# Mutating a nanobody against ThiS

The target was the thiamine biosynthesis protein ThiS from Bacteroidales, and the binder was a nanobody (VHH).

Target sequence: MKVFLNHQEICVGSRVTLRDLLAGRSMTGDGTSVAVNNRIVDKEEWRETFLANGDKVTVIKSVGIK

Starting nanobody: QVQLQESGGGLVQAGGSLRLSCAASGNISSINYWGWYRQAPGKEREFVASIDIDGDTDYADSVKGRFTISRDNAKNTVYLQMNSLKPEDTAVYYCAVFIIRRGPGPTVSDYWGQGTQVTVSS

The two are predicted to dock like this:
Amino acid sequence: MKVFLNHQEICVGSRVTLRDLLAGRSMTGDGTSVAVNNRIVDKEEWRETFLANGDKVTVIKSVGIK
Amino acid sequence: QVQLQESGGGLVQAGGSLRLSCAASGNISSINYWGWYRQAPGKEREFVASIDIDGDTDYADSVKGRFTISRDNAKNTVYLQMNSLKPEDTAVYYCAVFIIRRGPGPTVSDYWGQGTQVTVSS
Repeated sequence: MKVFLNHQEICVGSRVTLRDLLAGRSMTGDGTSVAVNNRIVDKEEWRETFLANGDKVTVIKSVGIK
Repeated sequence: QVQLQESGGGLVQAGGSLRLSCAASGNISSINYWGWYRQAPGKEREFVASIDIDGDTDYADSVKGRFTISRDNAKNTVYLQMNSLKPEDTAVYYCAVFIIRRGPGPTVSDYWGQGTQVTVSS
């Protein structure tokens, strides 16, 4: 299926969770905020959040960590 | 509501340089992510470069070493310095931002500029 990550179309497998997507791209670091279809998804819910075809995923760092 | 205004596009010879700017105004407190994207005729829009709130940058492979993204937080402005331009860099360049909107059910708002044309002649 296809999803959008920060406005980039990407192909992912079926039954992919938000955690699977983020881990595969090294985007699970501290201070990361993630939204699906503009709604922020808390980190403890990433493993239980399945992506659907056409979902818009937004990954951004919050306030600076360094 | 946030407005983005790109500037700095134009016609340039191959090997030349341009500097794009994108200024944000309106209801902003802080911008969490700035991105540059481009779309050539008959092609899909593609990622070019990004800078996050920490100042960490990312680039598409096709522009690494030639393009540099930077920002001026005081001016709510992001820049794209484009050096060693090639005809394949010809496209409309768009800036985009992500803003976290806090509150009950927090969200991310995304905004786009209207684009600026870059044309690189051989």

The site comprised target strand residues, including A35 and T58 to K61, and loop residues such as N6, H7, N38, I40 and K56. At the start, the binder's CDR1 lay against I60, its CDR2 met K61, and its CDR3 stretched from H7 to I40. Numbering is sequential along each chain rather than following an antibody scheme.

All structures and outcomes here were computed, and none was tested experimentally. Each mutant was built on and compared with the template, meaning the best design so far.

## Mutant 1: F98K

For F98K, the model expected binding to rise. In CDR3, F98 had rested against the target's N6, H7, T58 and I60. Lysine kept only T58 and I60, and binder Y37 lost its hydrogen bond to the N6 backbone. Binder E44 no longer sat near the like-charged target E9, which may have helped, though the contacts did not clearly explain the gain. This mutant became the template.

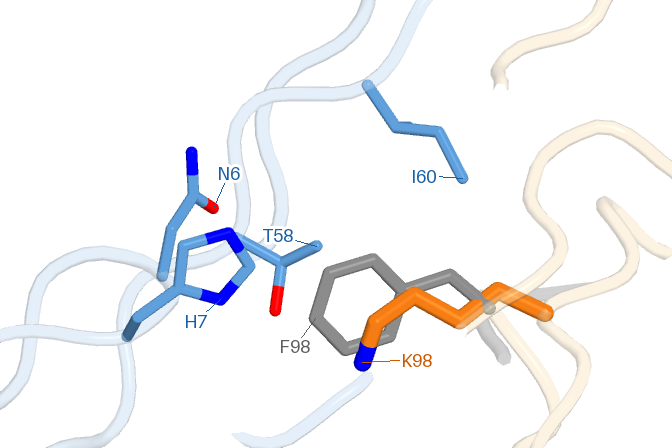
F98K beside target N6, H7, T58 and I60, with the old side chain gray, the new one orange and target residues blue. In every panel, a dashed line is a polar contact in that particular model; the text counts only contacts that most of the models share.

## Mutant 2: I53L and I100M

With I53L and I100M, predicted affinity worsened sharply. I53 in CDR2 had touched the target's K61 and G64, while I100 in CDR3 had covered I40, I60 and S62. The mutant could not be placed reliably on the target, so neither mutation could be singled out.

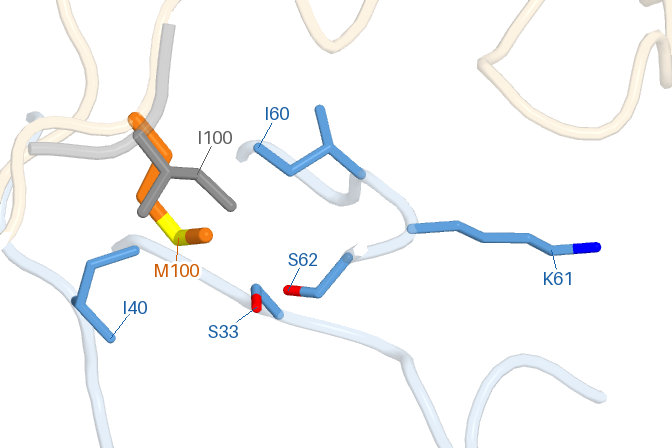
I100M near target I40, I60 and S62.

## Mutant 3: I100M

My read on I100M alone was a probable large loss in affinity. Methionine still met the target's I60 and S62 but let go of I40. Binder Y37 regained its hydrogen bond, while E44 again approached target E9. In this setting, a flexible chain may have bridged the two target isoleucines less well than a branched one.

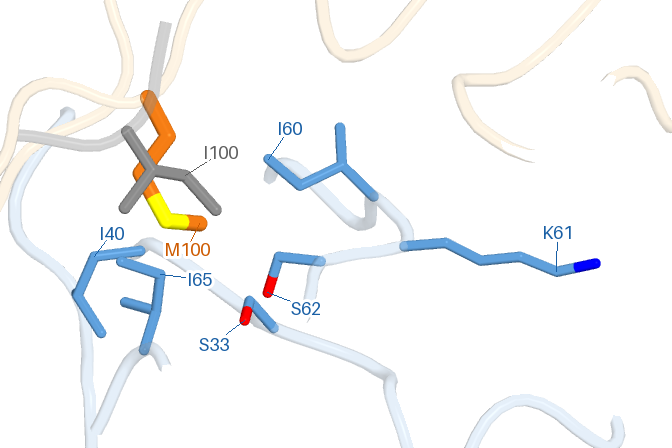
I100M with target S33, I40, I60 and S62.

## Mutant 4: D110W

Engineering in D110W made the binder a far looser partner in the prediction. D110 in CDR3 had formed a hydrogen bond with the target's N38 and a salt bridge with K56. No dependable pose emerged with tryptophan, whose large ring may not have fitted this polar spot.

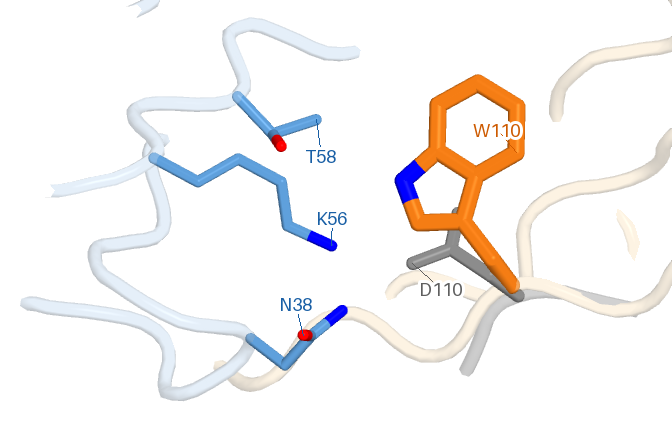
D110W, laid onto the template's pose, near target N38, K56 and T58.

## Mutant 5: D52Q and I100M

The pair D52Q and I100M outperformed the template in predicted binding. In CDR2, glutamine exchanged D52's salt bridge with target K61 for hydrogen bonds to the backbone of V59 and K61, and it lay against I60 and K61. M100 now reached I40 as well as I60 and S62.

Since I100M alone had fared badly, the comparison pointed to D52Q. A glutamine amide can both donate and accept hydrogen bonds, which probably suited the exposed backbone of this strand. Both mutations entered the template.

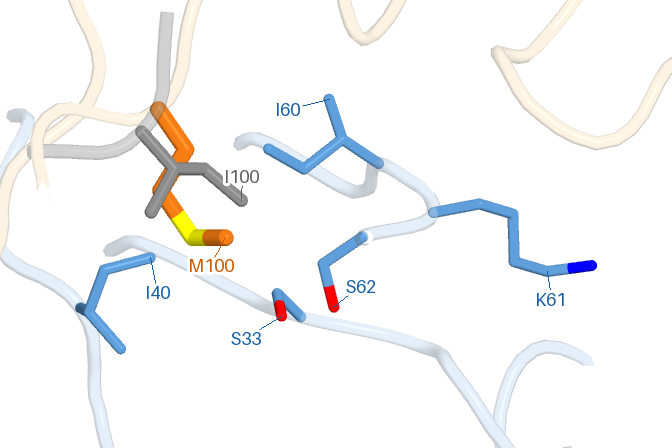
I100M among target I40, I60, K61 and S62.

## Mutant 6: N32F and D56K

For N32F with D56K, the model expected binding to fall steeply. N32 in CDR1 had touched the target's I60 and hydrogen-bonded to the K61 backbone, and D56 in CDR2 had paired with K61's charge. The mutant had no trustworthy pose. Phenylalanine cannot make that hydrogen bond and lysine would repel K61, so either could have been responsible.

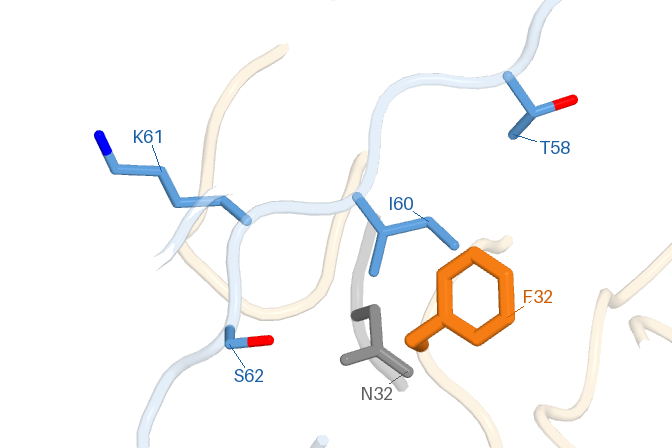
N32F near target T58, I60 and K61.

## Mutant 7: T107W

T107W worsened the computed affinity. T107 in CDR3 had sat against the target's N38 and R39. Tryptophan instead spread over S33, V34, A35, I40, T58 and I60, while binder V108 lost its contact with A35. The ring may have displaced useful packing, so touching more of the target brought no benefit.

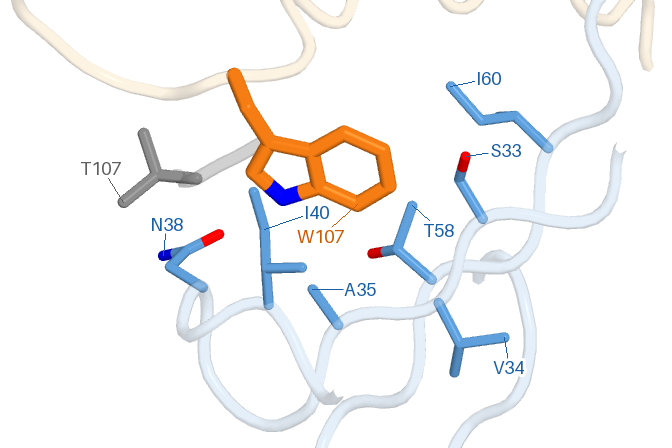
T107W with target A35, N38, I40 and I60.

## Mutant 8: K98F and M100L

I read K98F with M100L as a probable gain in affinity. Restored phenylalanine covered the same target residues as lysine had (N6, H7, T58 and I60), without the hydrogen bond to H7. Leucine kept I40 and I60 but dropped S62.

Both side chains plausibly suited the nonpolar surface around I60, though their contributions could not be separated. Lysine's earlier advantage evidently did not make it essential. Both mutations were carried into the template.

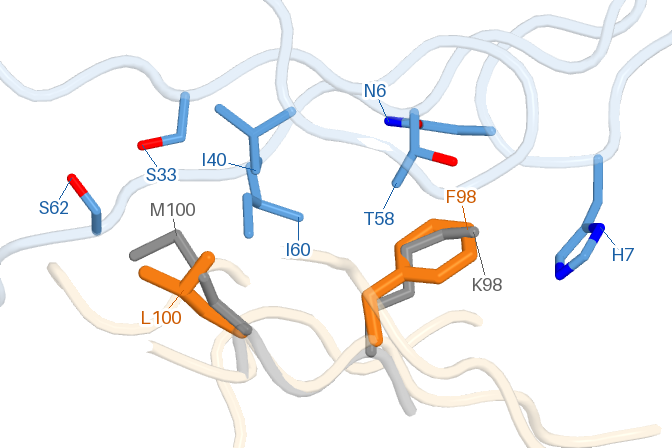
K98F and M100L against target N6, H7, I40, T58 and I60.

## Mutant 9: R102F

With R102F, the target was predicted to find the binder a looser partner. R102 in CDR3 had only grazed the target's S62, and phenylalanine made no lasting contact. The interface offered little explanation, although an exposed position may simply favor a charged residue over an aromatic ring.

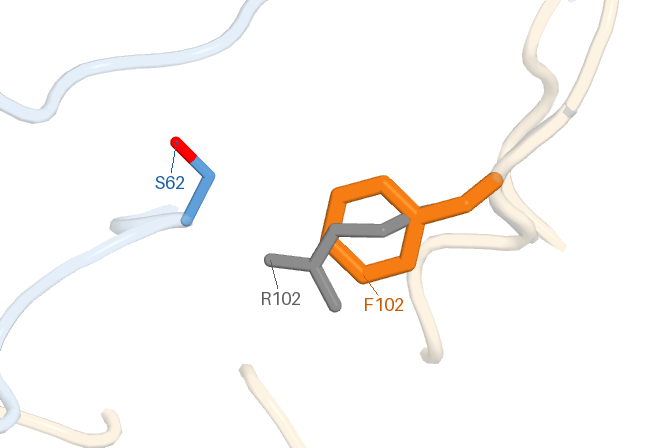
R102F near target S62.

## Mutant 10: L100Q

L100Q underperformed the template in modelled binding. Glutamine touched the target's I40 and I60 just as leucine had. The difference was probably chemical, since a polar amide finds no hydrogen-bond partner on isoleucine side chains.

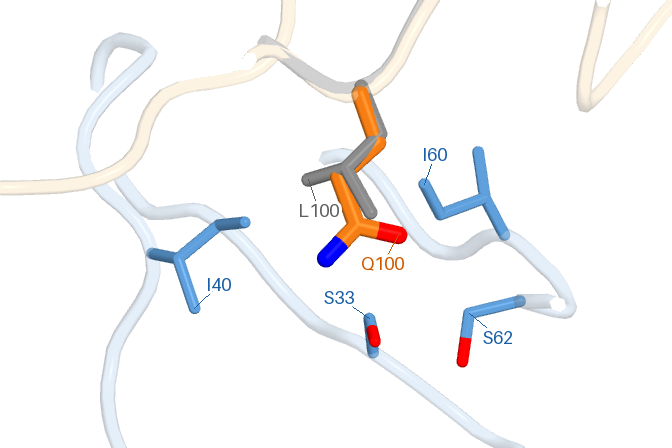
L100Q beside target I40 and I60.

## Mutant 11: D54L and D110G

For D54L with D110G, the model expected binding to hold about level. In CDR2, L54 traded the salt bridge with target K61 for contact with V63, and binder D56 also lost its bridge to K61. G110 gave up the target's H7 and K56.

These salt bridges were therefore dispensable in this combination, perhaps because the new nonpolar contact compensated. The template was unchanged.

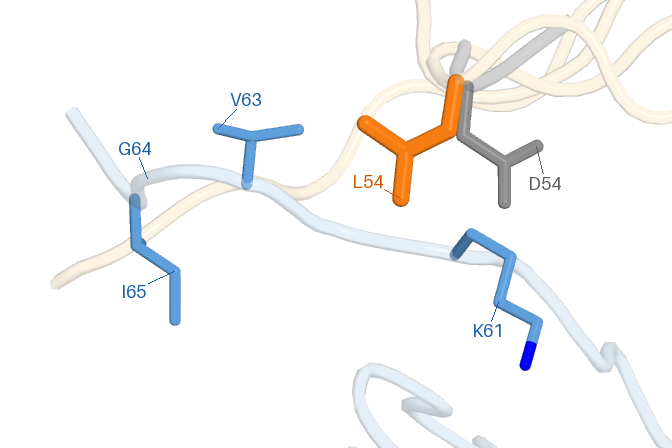
D54L near target K61 and V63.

## Mutant 12: D110M

Predicted affinity dropped heavily with D110M. Methionine touched the target's H7, K56 and T58 but could not form the salt bridge with K56. Glycine had also lacked that bridge, albeit alongside D54L, whereas tryptophan had fared badly. Together these results suggested that nonpolar bulk was a problem here, beyond any loss of charge.

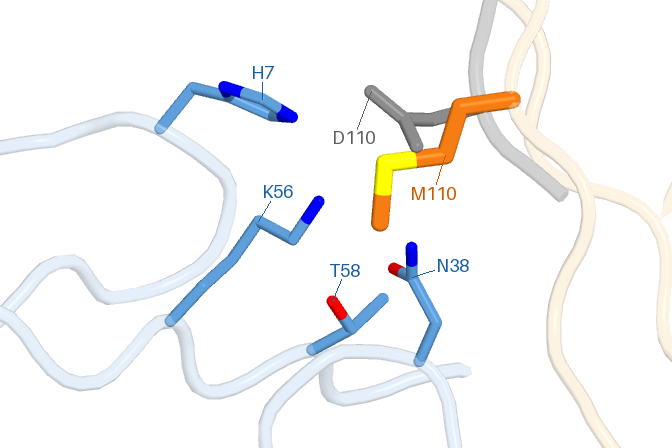
D110M among target H7, N38, K56 and T58.

## Mutant 13: I53P and R102Y

I53P with R102Y looked like a probable large loss in affinity. Position 53 shifted from the target's K61 and V63 to I60 and K61, and Y102 found no stable contact. Binder N32 lost its hydrogen bond to the K61 backbone, and D54 lost its salt bridge. Proline may have distorted CDR2, but an aromatic residue at 102 had already been unfavorable on its own.

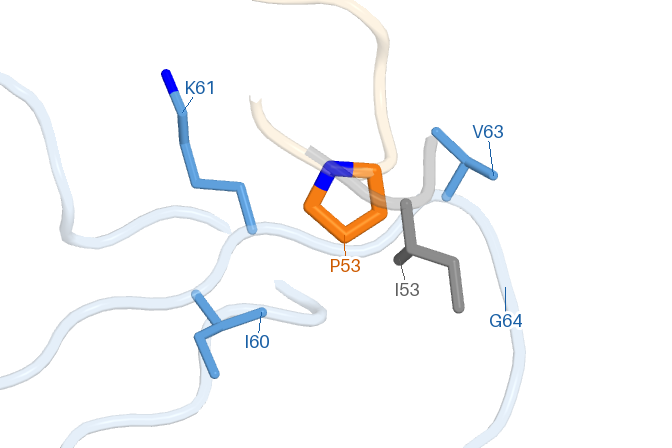
I53P near target I60, K61 and V63.

## Mutant 14: I53W and F98Q

Introducing I53W and F98Q gave a much looser partner in the model, with no credible pose. Tryptophan may have crowded the target's K61 and V63, where isoleucine had fitted. Glutamine removed the ring spanning N6, H7, T58 and I60. Neither effect was isolated.

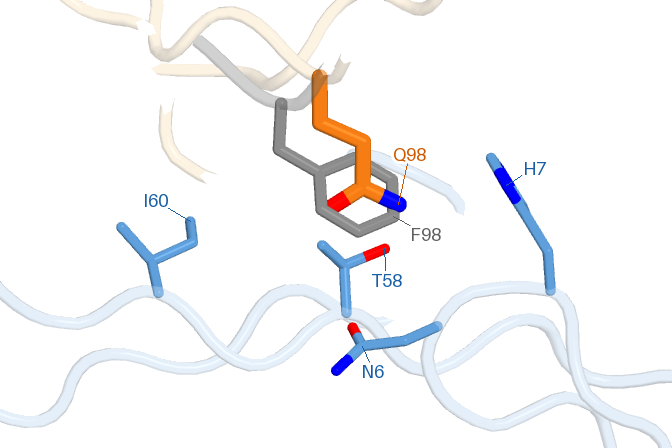
F98Q with target N6, H7, T58 and I60.

## Mutant 15: N32S

N32S fell far short of the template in predicted binding. Serine still touched the target's I60 but lost the hydrogen bond to the K61 backbone, probably because it was too short. This single mutation suggested that asparagine's reach mattered as well as its polarity.

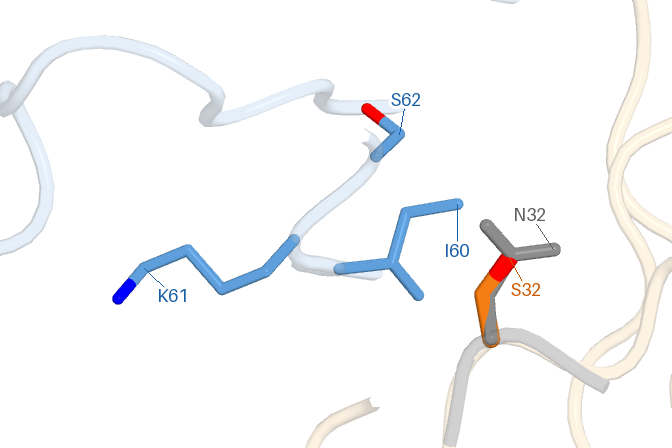
N32S beside target I60 and K61.

## Mutant 16: Y33T and P106L

For Y33T with P106L, the model expected a large fall in binding. In CDR1, T33 lost tyrosine's contact with target N6 and only brushed I60. In CDR3, L106 kept proline's packing and backbone hydrogen bond with I40. Binder Q52 lost its hold on V59 and I60, and F98 lost N6. The missing tyrosine may have supported those residues, though a more flexible CDR3 could also have contributed.

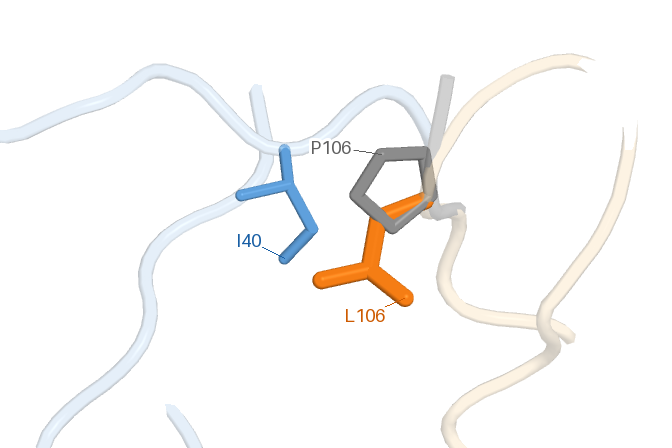
P106L next to target I40.

## The best design

Mutant 8 was the best overall, with a confidently modelled interface and far better predicted binding than the start. Because position 98 had returned to phenylalanine, its net mutations were D52Q and I100L.

Final sequence: QVQLQESGGGLVQAGGSLRLSCAASGNISSINYWGWYRQAPGKEREFVASIQIDGDTDYADSVKGRFTISRDNAKNTVYLQMNSLKPEDTAVYYCAVFILRRGPGPTVSDYWGQGTQVTVSS

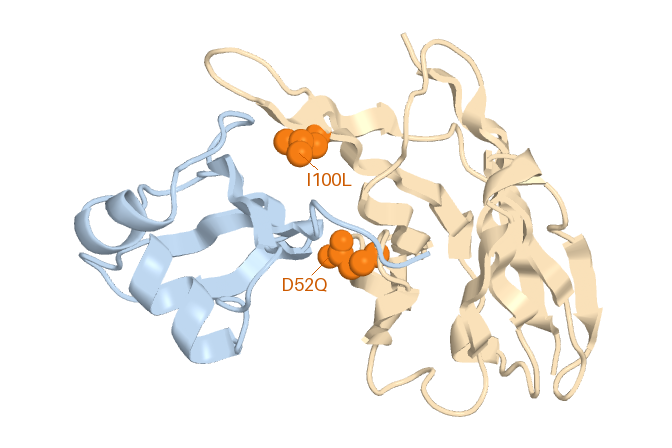
The final complex, with the target pale blue, the binder pale orange and the side chains that differ from the start as orange spheres.

## What this target wants

The predictions favored amide side chains at binder positions 32 and 52, able to reach the target backbone at V59 and K61. They also favored nonpolar cover around target I60, with L100 spanning I40 and I60 and F98 extending to N6 and H7, although lysine at 98 also served in earlier templates. Backbone hydrogen bonds from binder P106 and V108 to target I40 and N38 secured CDR3 in the best design.

Binder D54, D56 and D110 complemented the target's K61 and K56, but their salt bridges appeared negotiable. The predictions disfavored large nonpolar residues at 110, tryptophan at 107, aromatics at 102, glutamine at 100 and serine at 32. Y33, I53 and P106 seemed best retained, although they were changed only in pairs.